The target is a two-component response regulator protein from Liberibacter.

Target sequence: MPRLLLIDPSNIIRKVGRKLFSDFGFIAFDFSNLYDARKFFIEEPLPDYIIIDESIEGVLEFIADVRKMPLGANVFIYYLLVEVDFEKMIAGAKAGANSFLLKPFNRETLKFAMKTIPQMQQL

Starting nanobody binder, numbered sequentially along its chain: EVQLVESGGGLVQPGRSLTLSCAASGFILDFDAVGWYRQAPGKQRELVAAIFDIYTKYADSVKGRFTISRDNAKNSIYLQMNSLRPEDTALYYCAALTFGRGFKLYWGQGTQVTVSS

Predicted complex (target, then binder):
């Protein structure tokens, strides 16, 4: 089962995301901050997917740091936005994000936005 | 080399309509996100409209009046501008973004839209 890490300061986003991703068949972890996420990487292997909110202070440096880690190039990173914003998309991409998700998300928007992931193809 | 070329700008009276077009020249690319920006003299450049995946965004000032669309077969991006106002006077730029095999941002050179009596 693929491992997915959701990092977002919103308790509601984390609760909804944890349930939705678990229902899709991910082993889902969530944190509200980068300190706990970095501590997780010390103790556990890198996840297959990271979804990380753009508003978190130090988020771009965190993404870049993941890319510097052993096997960090294999992590698929979604930069999480509240709306379409090319400047923020550019910043996330330059730091190493692979793609973007918009919030709020639900089952249907996740299936569409993440359609290339095998788990998202199941009914 | 990919270039974005805008067309369809001009001088129009308030309340009229105008369609902007943006064509990609060079190689055919699948853009992940496309959009229109505008910049009035002395103002910061602002996003007017964008398409990303299933999402469409409009600036509050143009909602209900402007419509963005894209035609992937023609590698073209459009902005339908209805009920034009003097405040819409600006240089309009199209932009396109690819993320697949690395980051690439494309900007057009701009087309002038002037709304005046």
């Amino acid at each position: 089962m693929p491992r997915l890490l959701l990092i977002d300061p919103s308790n509601i986003i984390r609760k909804v995301g944890r349930k939705l991703f678990s229902d899709f068949g991910f082993i889902a972890f969530d944190f509200s901050n980068l300190y706990d996420a970095r501590k997780f990487f010390i103790e556990e292997p890198l996840p297959d997917y990271i979804i990380i909110d753009e508003s978190i202070e130090g988020v771009l440096e965190f993404i870049a740091d993941v890319r510097k880690m052993p096997l960090g190039a294999n992590v698929f990173i979604y930069y999480l936005l509240v709306e379409v914003d090319f400047e923020k998309m550019i910043a996330g991409a330059k730091a190493g994000a692979n793609s973007f998700l918009l919030k709020p998300f639900n089952r249907e928007t996740l299936k569409f936005a993440m359609k290339t992931i095998p788990q998202m193809q199941q009914l | 080399e990919v270039q974005l070329v805008e067309s369809g700008g001009g001088l129009v009276q308030p309340g009229r309509s105008l369609t902007l077009s943006c064509a990609a020249s060079g190689f055919i690319l699948d853009f992940d996100a496309v959009g229109w920006y505008r910049q009035a003299p002395g103002k910061q450049r602002e996003l007017v409209a964008a398409i990303f995946d299933i999402y469409t965004k409009y600036a509050d000032s143009v909602k209900g009046r402007f419509t963005i669309s894209r035609d992937n077969a023609k590698n073209s991006i459009y902005l339908q501008m209805n009920s034009l106002r003097p405040e819409d006077t600006a240089l309009y730029y199209c932009a396109a973004l690819t993320f697949g095999r690395g980051f690439k941002l494309y900007w057009g050179q701009g087309t002038q839209v002037t709304v005046s009596s």

All structures and binding effects described here are computed predictions, and none is an experimental measurement.

What happens when the binder takes A33V, Y55I and A96F together? Predicted affinity falls sharply. At the start, binder A33 rests on target F86, binder A96 grazes that same ring, and binder Y55 lies against target L102. The variant cannot be placed reliably, so crowding near F86 and the loss of the tyrosine ring are only possible causes.

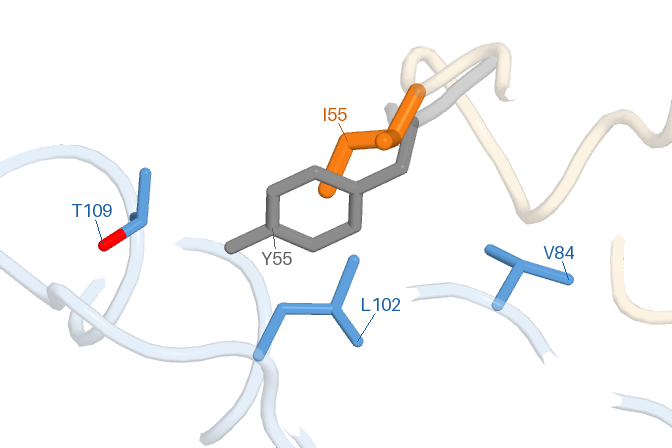
Binder Y55I, with the old side chain in gray, the new one in orange, and target V84, L102 and T109 in blue. Throughout, dashed lines are the polar contacts of just the one model drawn; some don't hold up in repeat predictions, and the text doesn't count them.

How do F52Y, D53E and F99L fare? The variant ranks about the same, and the start remains the working design. Binder Y52 keeps target V84, M89 and F100 as partners and adds a hydrogen bond to the F100 backbone. Binder E53 and L99 meet target F112 and F100 respectively, as their predecessors do, so preserved packing may explain the tie.

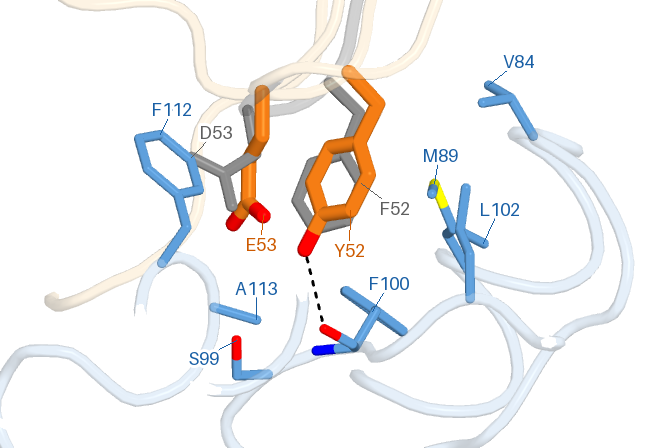
Binder F52Y and D53E among target residues including V84, M89, F100 and F112.

What about G35A, F52G and I54V? The modelled interface deteriorates severely, leaving no trustworthy pose. Glycine removes the binder ring that spans target V84, M89 and F100, plausibly a large loss of hydrophobic packing. However, the other mutations alter the binder beside target F86 and F112 and may share the blame.

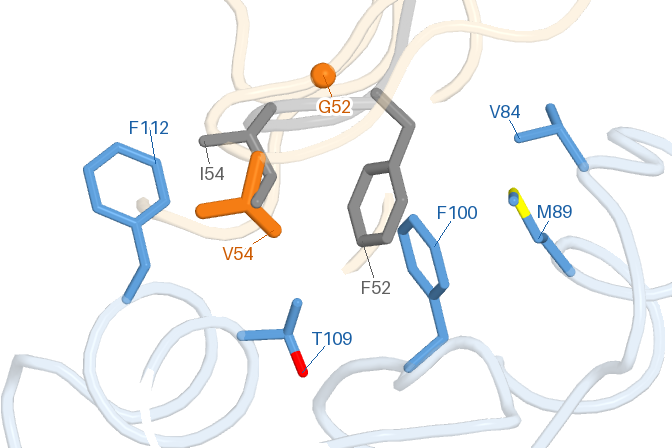
Binder F52G and I54V near target V84, M89, F100, T109 and F112.

Where do G35S, A50Y and I54V take the design? It ranks lower, and its placement is uncertain. Binder A50 sits against target V84, while binder G35 just reaches target F86. Larger side chains may not fit there, although the shortening of binder I54, next to target F112, could also matter.

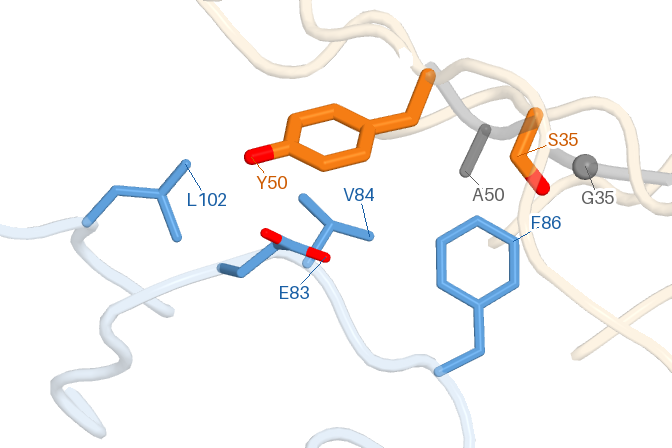
Binder A50Y and G35S beside target E83, V84, F86 and L102.

What does F52Y do alone? Predicted affinity is essentially unchanged, and the mutation is not kept. The tyrosine still covers target V84, M89 and F100, now also touching L102 and hydrogen bonding to the F100 backbone. A hydroxyl must shed water to enter an interface, and the new bond may merely repay that cost.

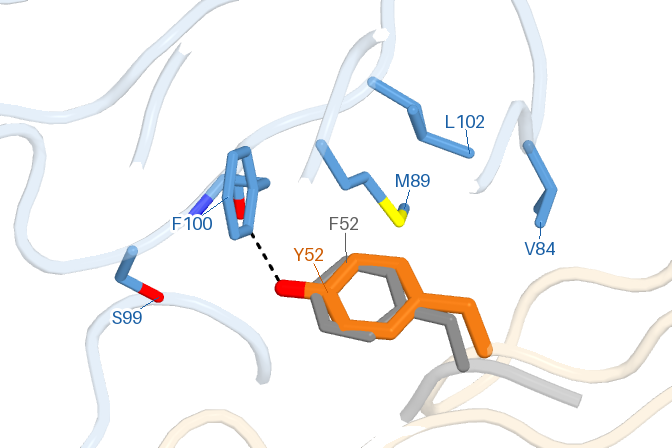
Binder F52Y with target V84, M89, S99, F100 and L102.

And if the step combines A33F, A50W and F99Q? This is expected to reduce affinity greatly, and no dependable complex emerges. Bulky rings replace the binder alanines facing target F86 and V84, while a polar amide replaces the ring against target F100. Both overcrowding and poorer hydrophobic contact are reasonable suspects.

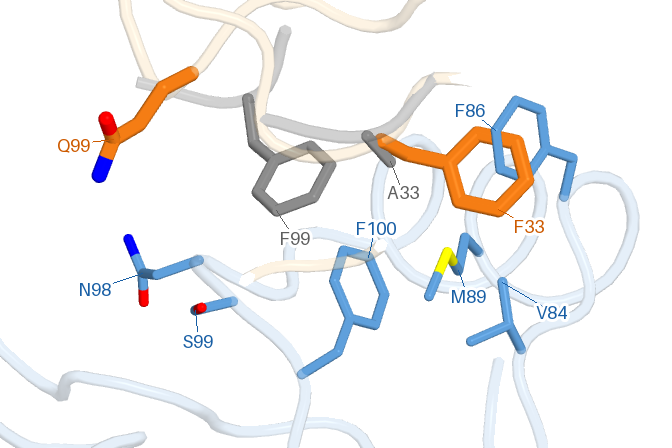
Binder F99Q and A33F, with the variant laid onto the earlier design's pose, near target F86, M89 and F100.

What follows from Y55M by itself? Predicted affinity falls. Binder Y55 leans on target L102, but the methionine variant has no convincing pose to inspect. Since methionine is also hydrophobic, the result suggests that the flat, rigid shape of a ring matters here.

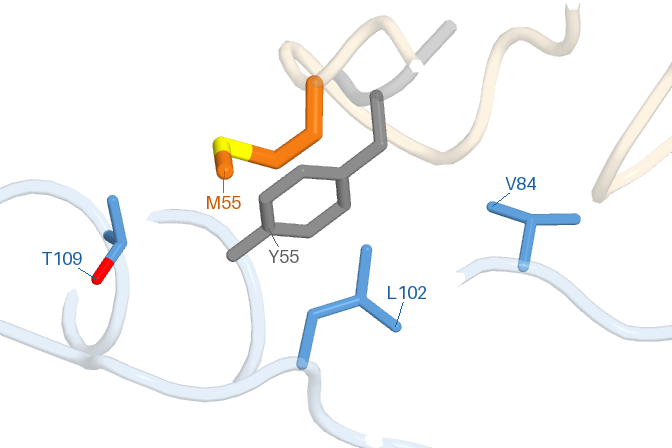
Binder Y55M alongside target V84, L102 and T109.

How does the binder respond to I54Y? It ranks lower. The isoleucine touches target F112, whereas the tyrosine also reaches T109 and A113 and hydrogen bonds to the side chain and backbone of T109. Binder Y55 even gains a hydrogen bond to the backbone of target L102. These contacts do not explain the decline, a reminder that a busier interface need not rank higher.

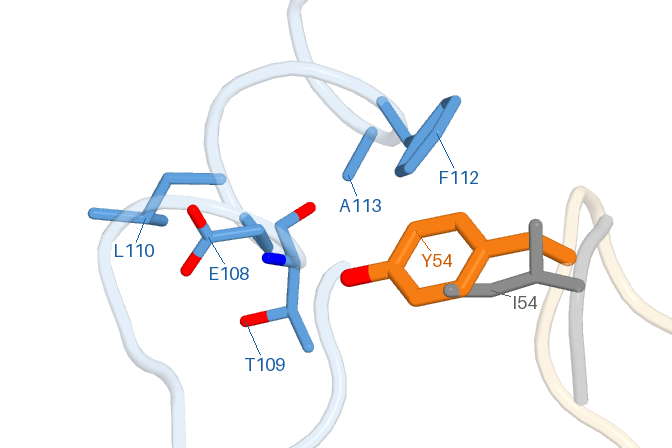
Binder I54Y next to target E108, T109, L110, F112 and A113.

What comes of F52N, Y55K and K57D? The design ranks far lower and finds no clear seat on the target. The binder loses aromatic rings from the hydrophobic patch of target V84, M89, F100 and L102. In addition, aspartate replaces the lysine paired with target E83, possibly turning attraction into repulsion. This step cannot separate those effects.

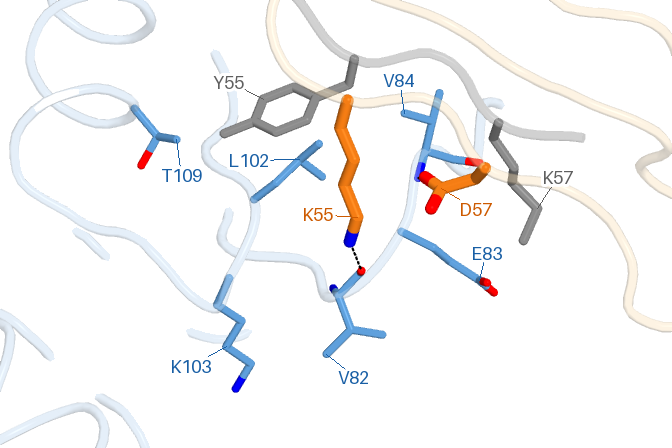
Binder K57D and Y55K near target residues including E83, V84, L102 and K103.

Where do V34I, Y55L and L105G lead? Predicted affinity falls steeply, and the bound arrangement is unresolved. Binder V34 only brushes target F86, so the likelier costs are the missing ring at target L102 and the missing leucine at target I90. The working design is still the starting sequence.

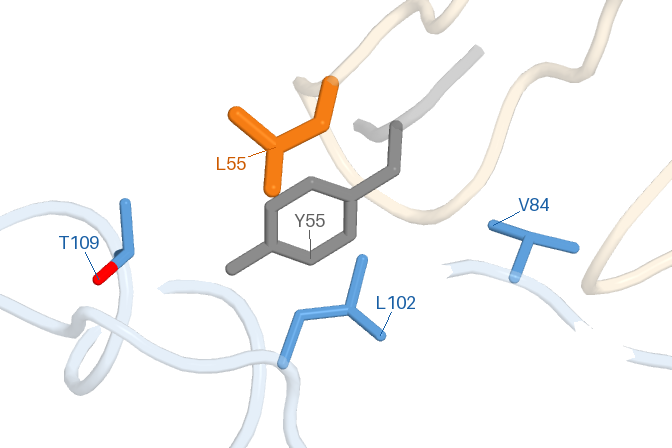
Binder Y55L with target V84, L102 and T109.

What does Y55W bring? The ranking barely moves, so tyrosine stays. Tryptophan retains the contact with target L102 and extends to L101 and A113. Every nonaromatic replacement tried at binder position 55 ranks lower, which suggests a preference for a ring, though only methionine among them is tested alone.

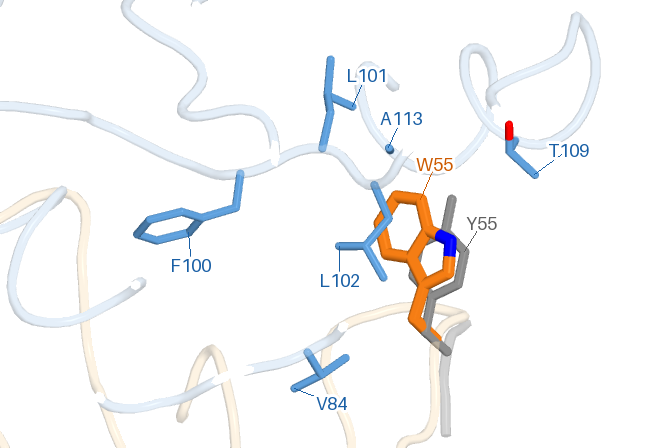
Binder Y55W among target residues including L101, L102 and A113.

What is the effect of K57S? Predicted affinity rises sharply, and this becomes the working design. The lysine forms a salt bridge with target E83 and touches V84. Serine gives up E83, stays against V84 and hydrogen bonds to its backbone. In the binder framework, Y37 now contacts and hydrogen bonds to target E87, and binder L47 meets target F86.

A plausible reading is that the short side chain lets the nanobody settle more snugly against the target helix. Salt bridges exposed to water often contribute little, so this one may be cheap to surrender.

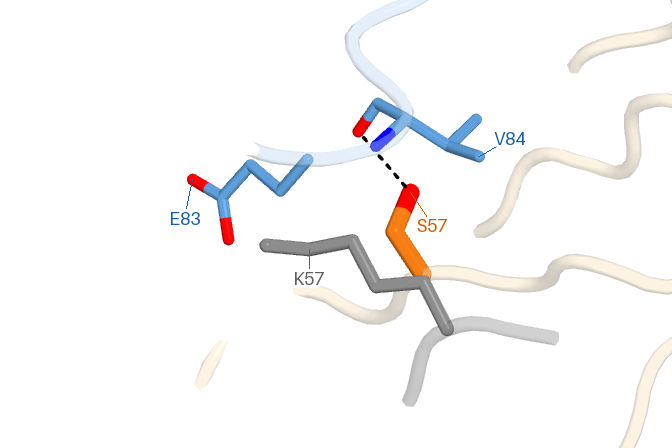
Binder K57S beside target E83 and V84.

With serine in place, what do A33T, D53E and F103Y do? The modelled interface improves, and all three are carried forward. Binder T33 keeps target F86 and also reaches M89, while binder E53 preserves the contact with target F112. Binder Y103 stays on target A93 and K94 but lets go of I90. Threonine may fill a small gap, and tyrosine may suit the polar edge near the lysine, but no mutation can be credited alone.

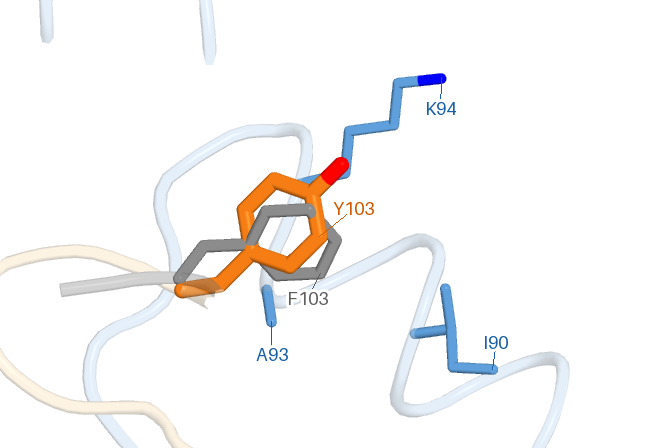
Binder F103Y against target I90, A93 and K94.

How does this working design take R101S, Y103F and L105F? It ranks far lower, so the mutations are dropped. Binder position 101 loses its glancing contact with target N98, binder F103 regains target I90, and binder F105 touches target F86 and I90 just as the leucine does.

Farther away, binder I54 picks up target F112, but binder Y37 parts from target E87 and binder S57 loses its hydrogen bond to target V84. Those lost interactions arrive with K57S, so this combination may disturb the seating that serine allows.

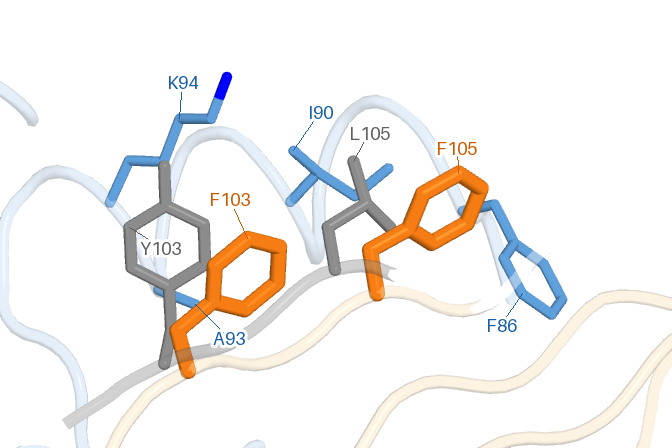
Binder Y103F and L105F with target F86, I90, A93 and K94.

What results from D30S, F31L and L97I? Together they are expected to enhance affinity, and they join the working design. Binder positions 30 and 31 have no lasting contact with the target before or after. Binder I97 keeps target F86, M89 and I90 but releases A93. Binder F99 takes up target A93 and N98, and binder F52 reaches target L102.

In exchange, binder T33 leaves target M89, and binder G100 loses its hydrogen bonding to target N98. The loops seem to repack, though whether the branching of isoleucine or the changes outside the interface drive this is unknown.

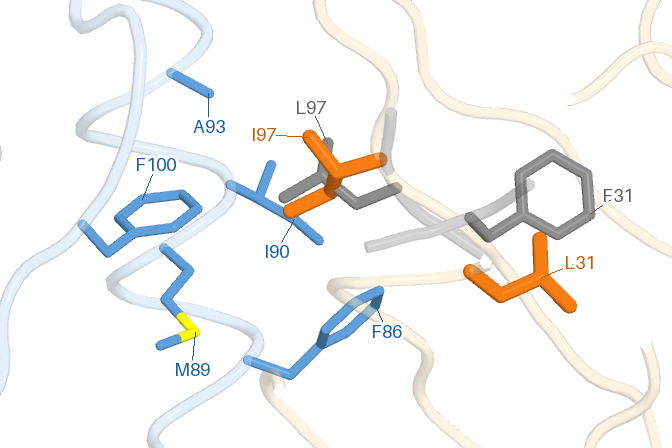
Binder L97I and F31L, shown with target F86, M89, I90, A93 and F100.

What happens with D32N? Predicted affinity falls, and aspartate is retained. Neither side chain makes a steady contact with the target. Elsewhere, binder F52 loses target L102, while binder T33, I54 and G100 gain contacts with target M89, F112 and N98 respectively. These exchanges offer no clear explanation, though removing a charge might alter the loop's shape.

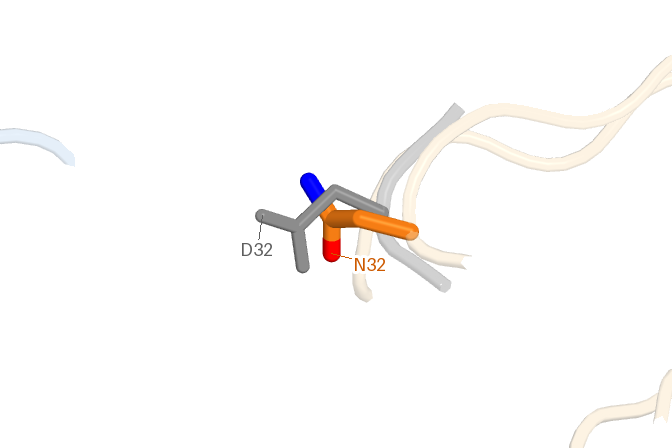
Binder D32N, with no target residue close enough to be drawn.

How does K104S compare? The modelled interface deteriorates markedly, so lysine stays. This binder position has no persistent target partner in either form. Yet binder S57 loses its hydrogen bond to target V84, and binder I97 and F99 lose target M89 and N98 respectively. New contacts from binder F99 to target M89 and binder Y103 to target I90 apparently do not compensate. The lysine may act indirectly, by helping to position the CDR3 loop.

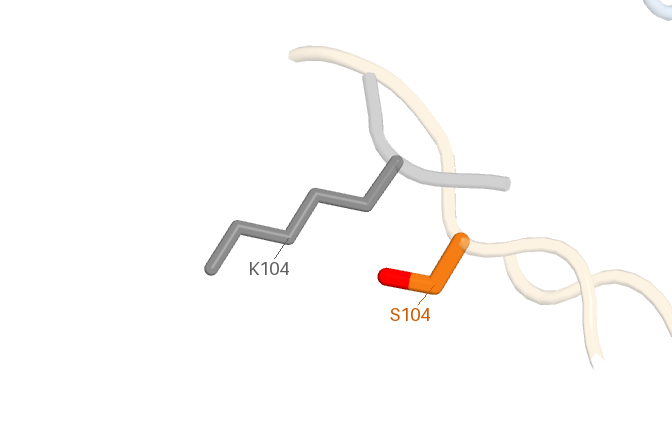
Binder K104S, with no target residue near enough to appear.

What does G35D do? The variant ranks far lower, lacks a credible pose and is set aside. Binder G35 lies at the edge of target F86. Aspartate adds both bulk and charge beside that hydrophobic ring, where there is probably little room and little water.

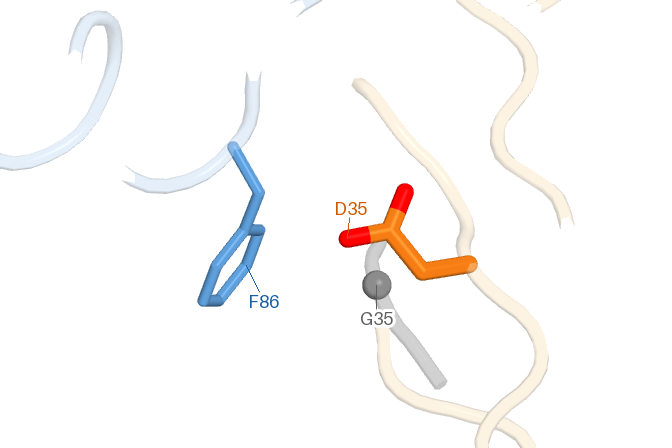
Binder G35D beside target F86.

The best design overall carries D30S, F31L, A33T, D53E, K57S, L97I and F103Y. It ranks far higher than the start, and its interface is modelled with confidence.

Final sequence: EVQLVESGGGLVQPGRSLTLSCAASGFILSLDTVGWYRQAPGKQRELVAAIFEIYTSYADSVKGRFTISRDNAKNSIYLQMNSLRPEDTALYYCAAITFGRGYKLYWGQGTQVTVSS

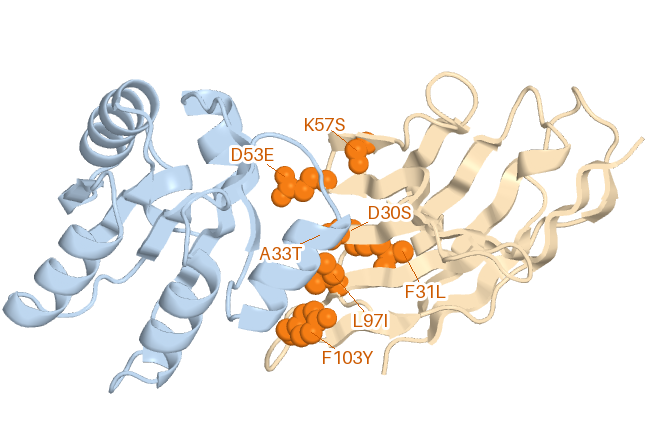
The whole final complex, with the target in pale blue, the binder in pale orange and the side chains that differ from the start as orange spheres.

What, then, does this target want from a binder? The predictions favor a close, largely hydrophobic fit around target F86, supplied by binder T33, Y37, L47, A50, A95 and I97. Along the same helix, binder I97 covers target M89 and I90, binder L105 adds to the cover of I90, and binder Y103 lies on target A93 and K94. Aromatic rings are favored at binder positions 52 and 55, over the patch that includes target F100 and L102. Binder F99 spans target A93, A97, N98 and F100, although leucine appears tolerated there in the starting design.

The clearest single gain in predicted affinity comes from a small, polar serine at binder position 57, which hydrogen bonds to the backbone of target V84 and is accompanied by a bond from binder Y37 to target E87. The predictions also favor keeping binder D32 and K104, despite their lack of steady target contact. They argue against aspartate at binder position 35, tyrosine at 54 and loss of the ring at 55. Less certainly, since these changes occur only in combinations, they also discourage bulky rings at binder positions 33 and 50 and the removal of hydrophobic side chains at 52 and 105.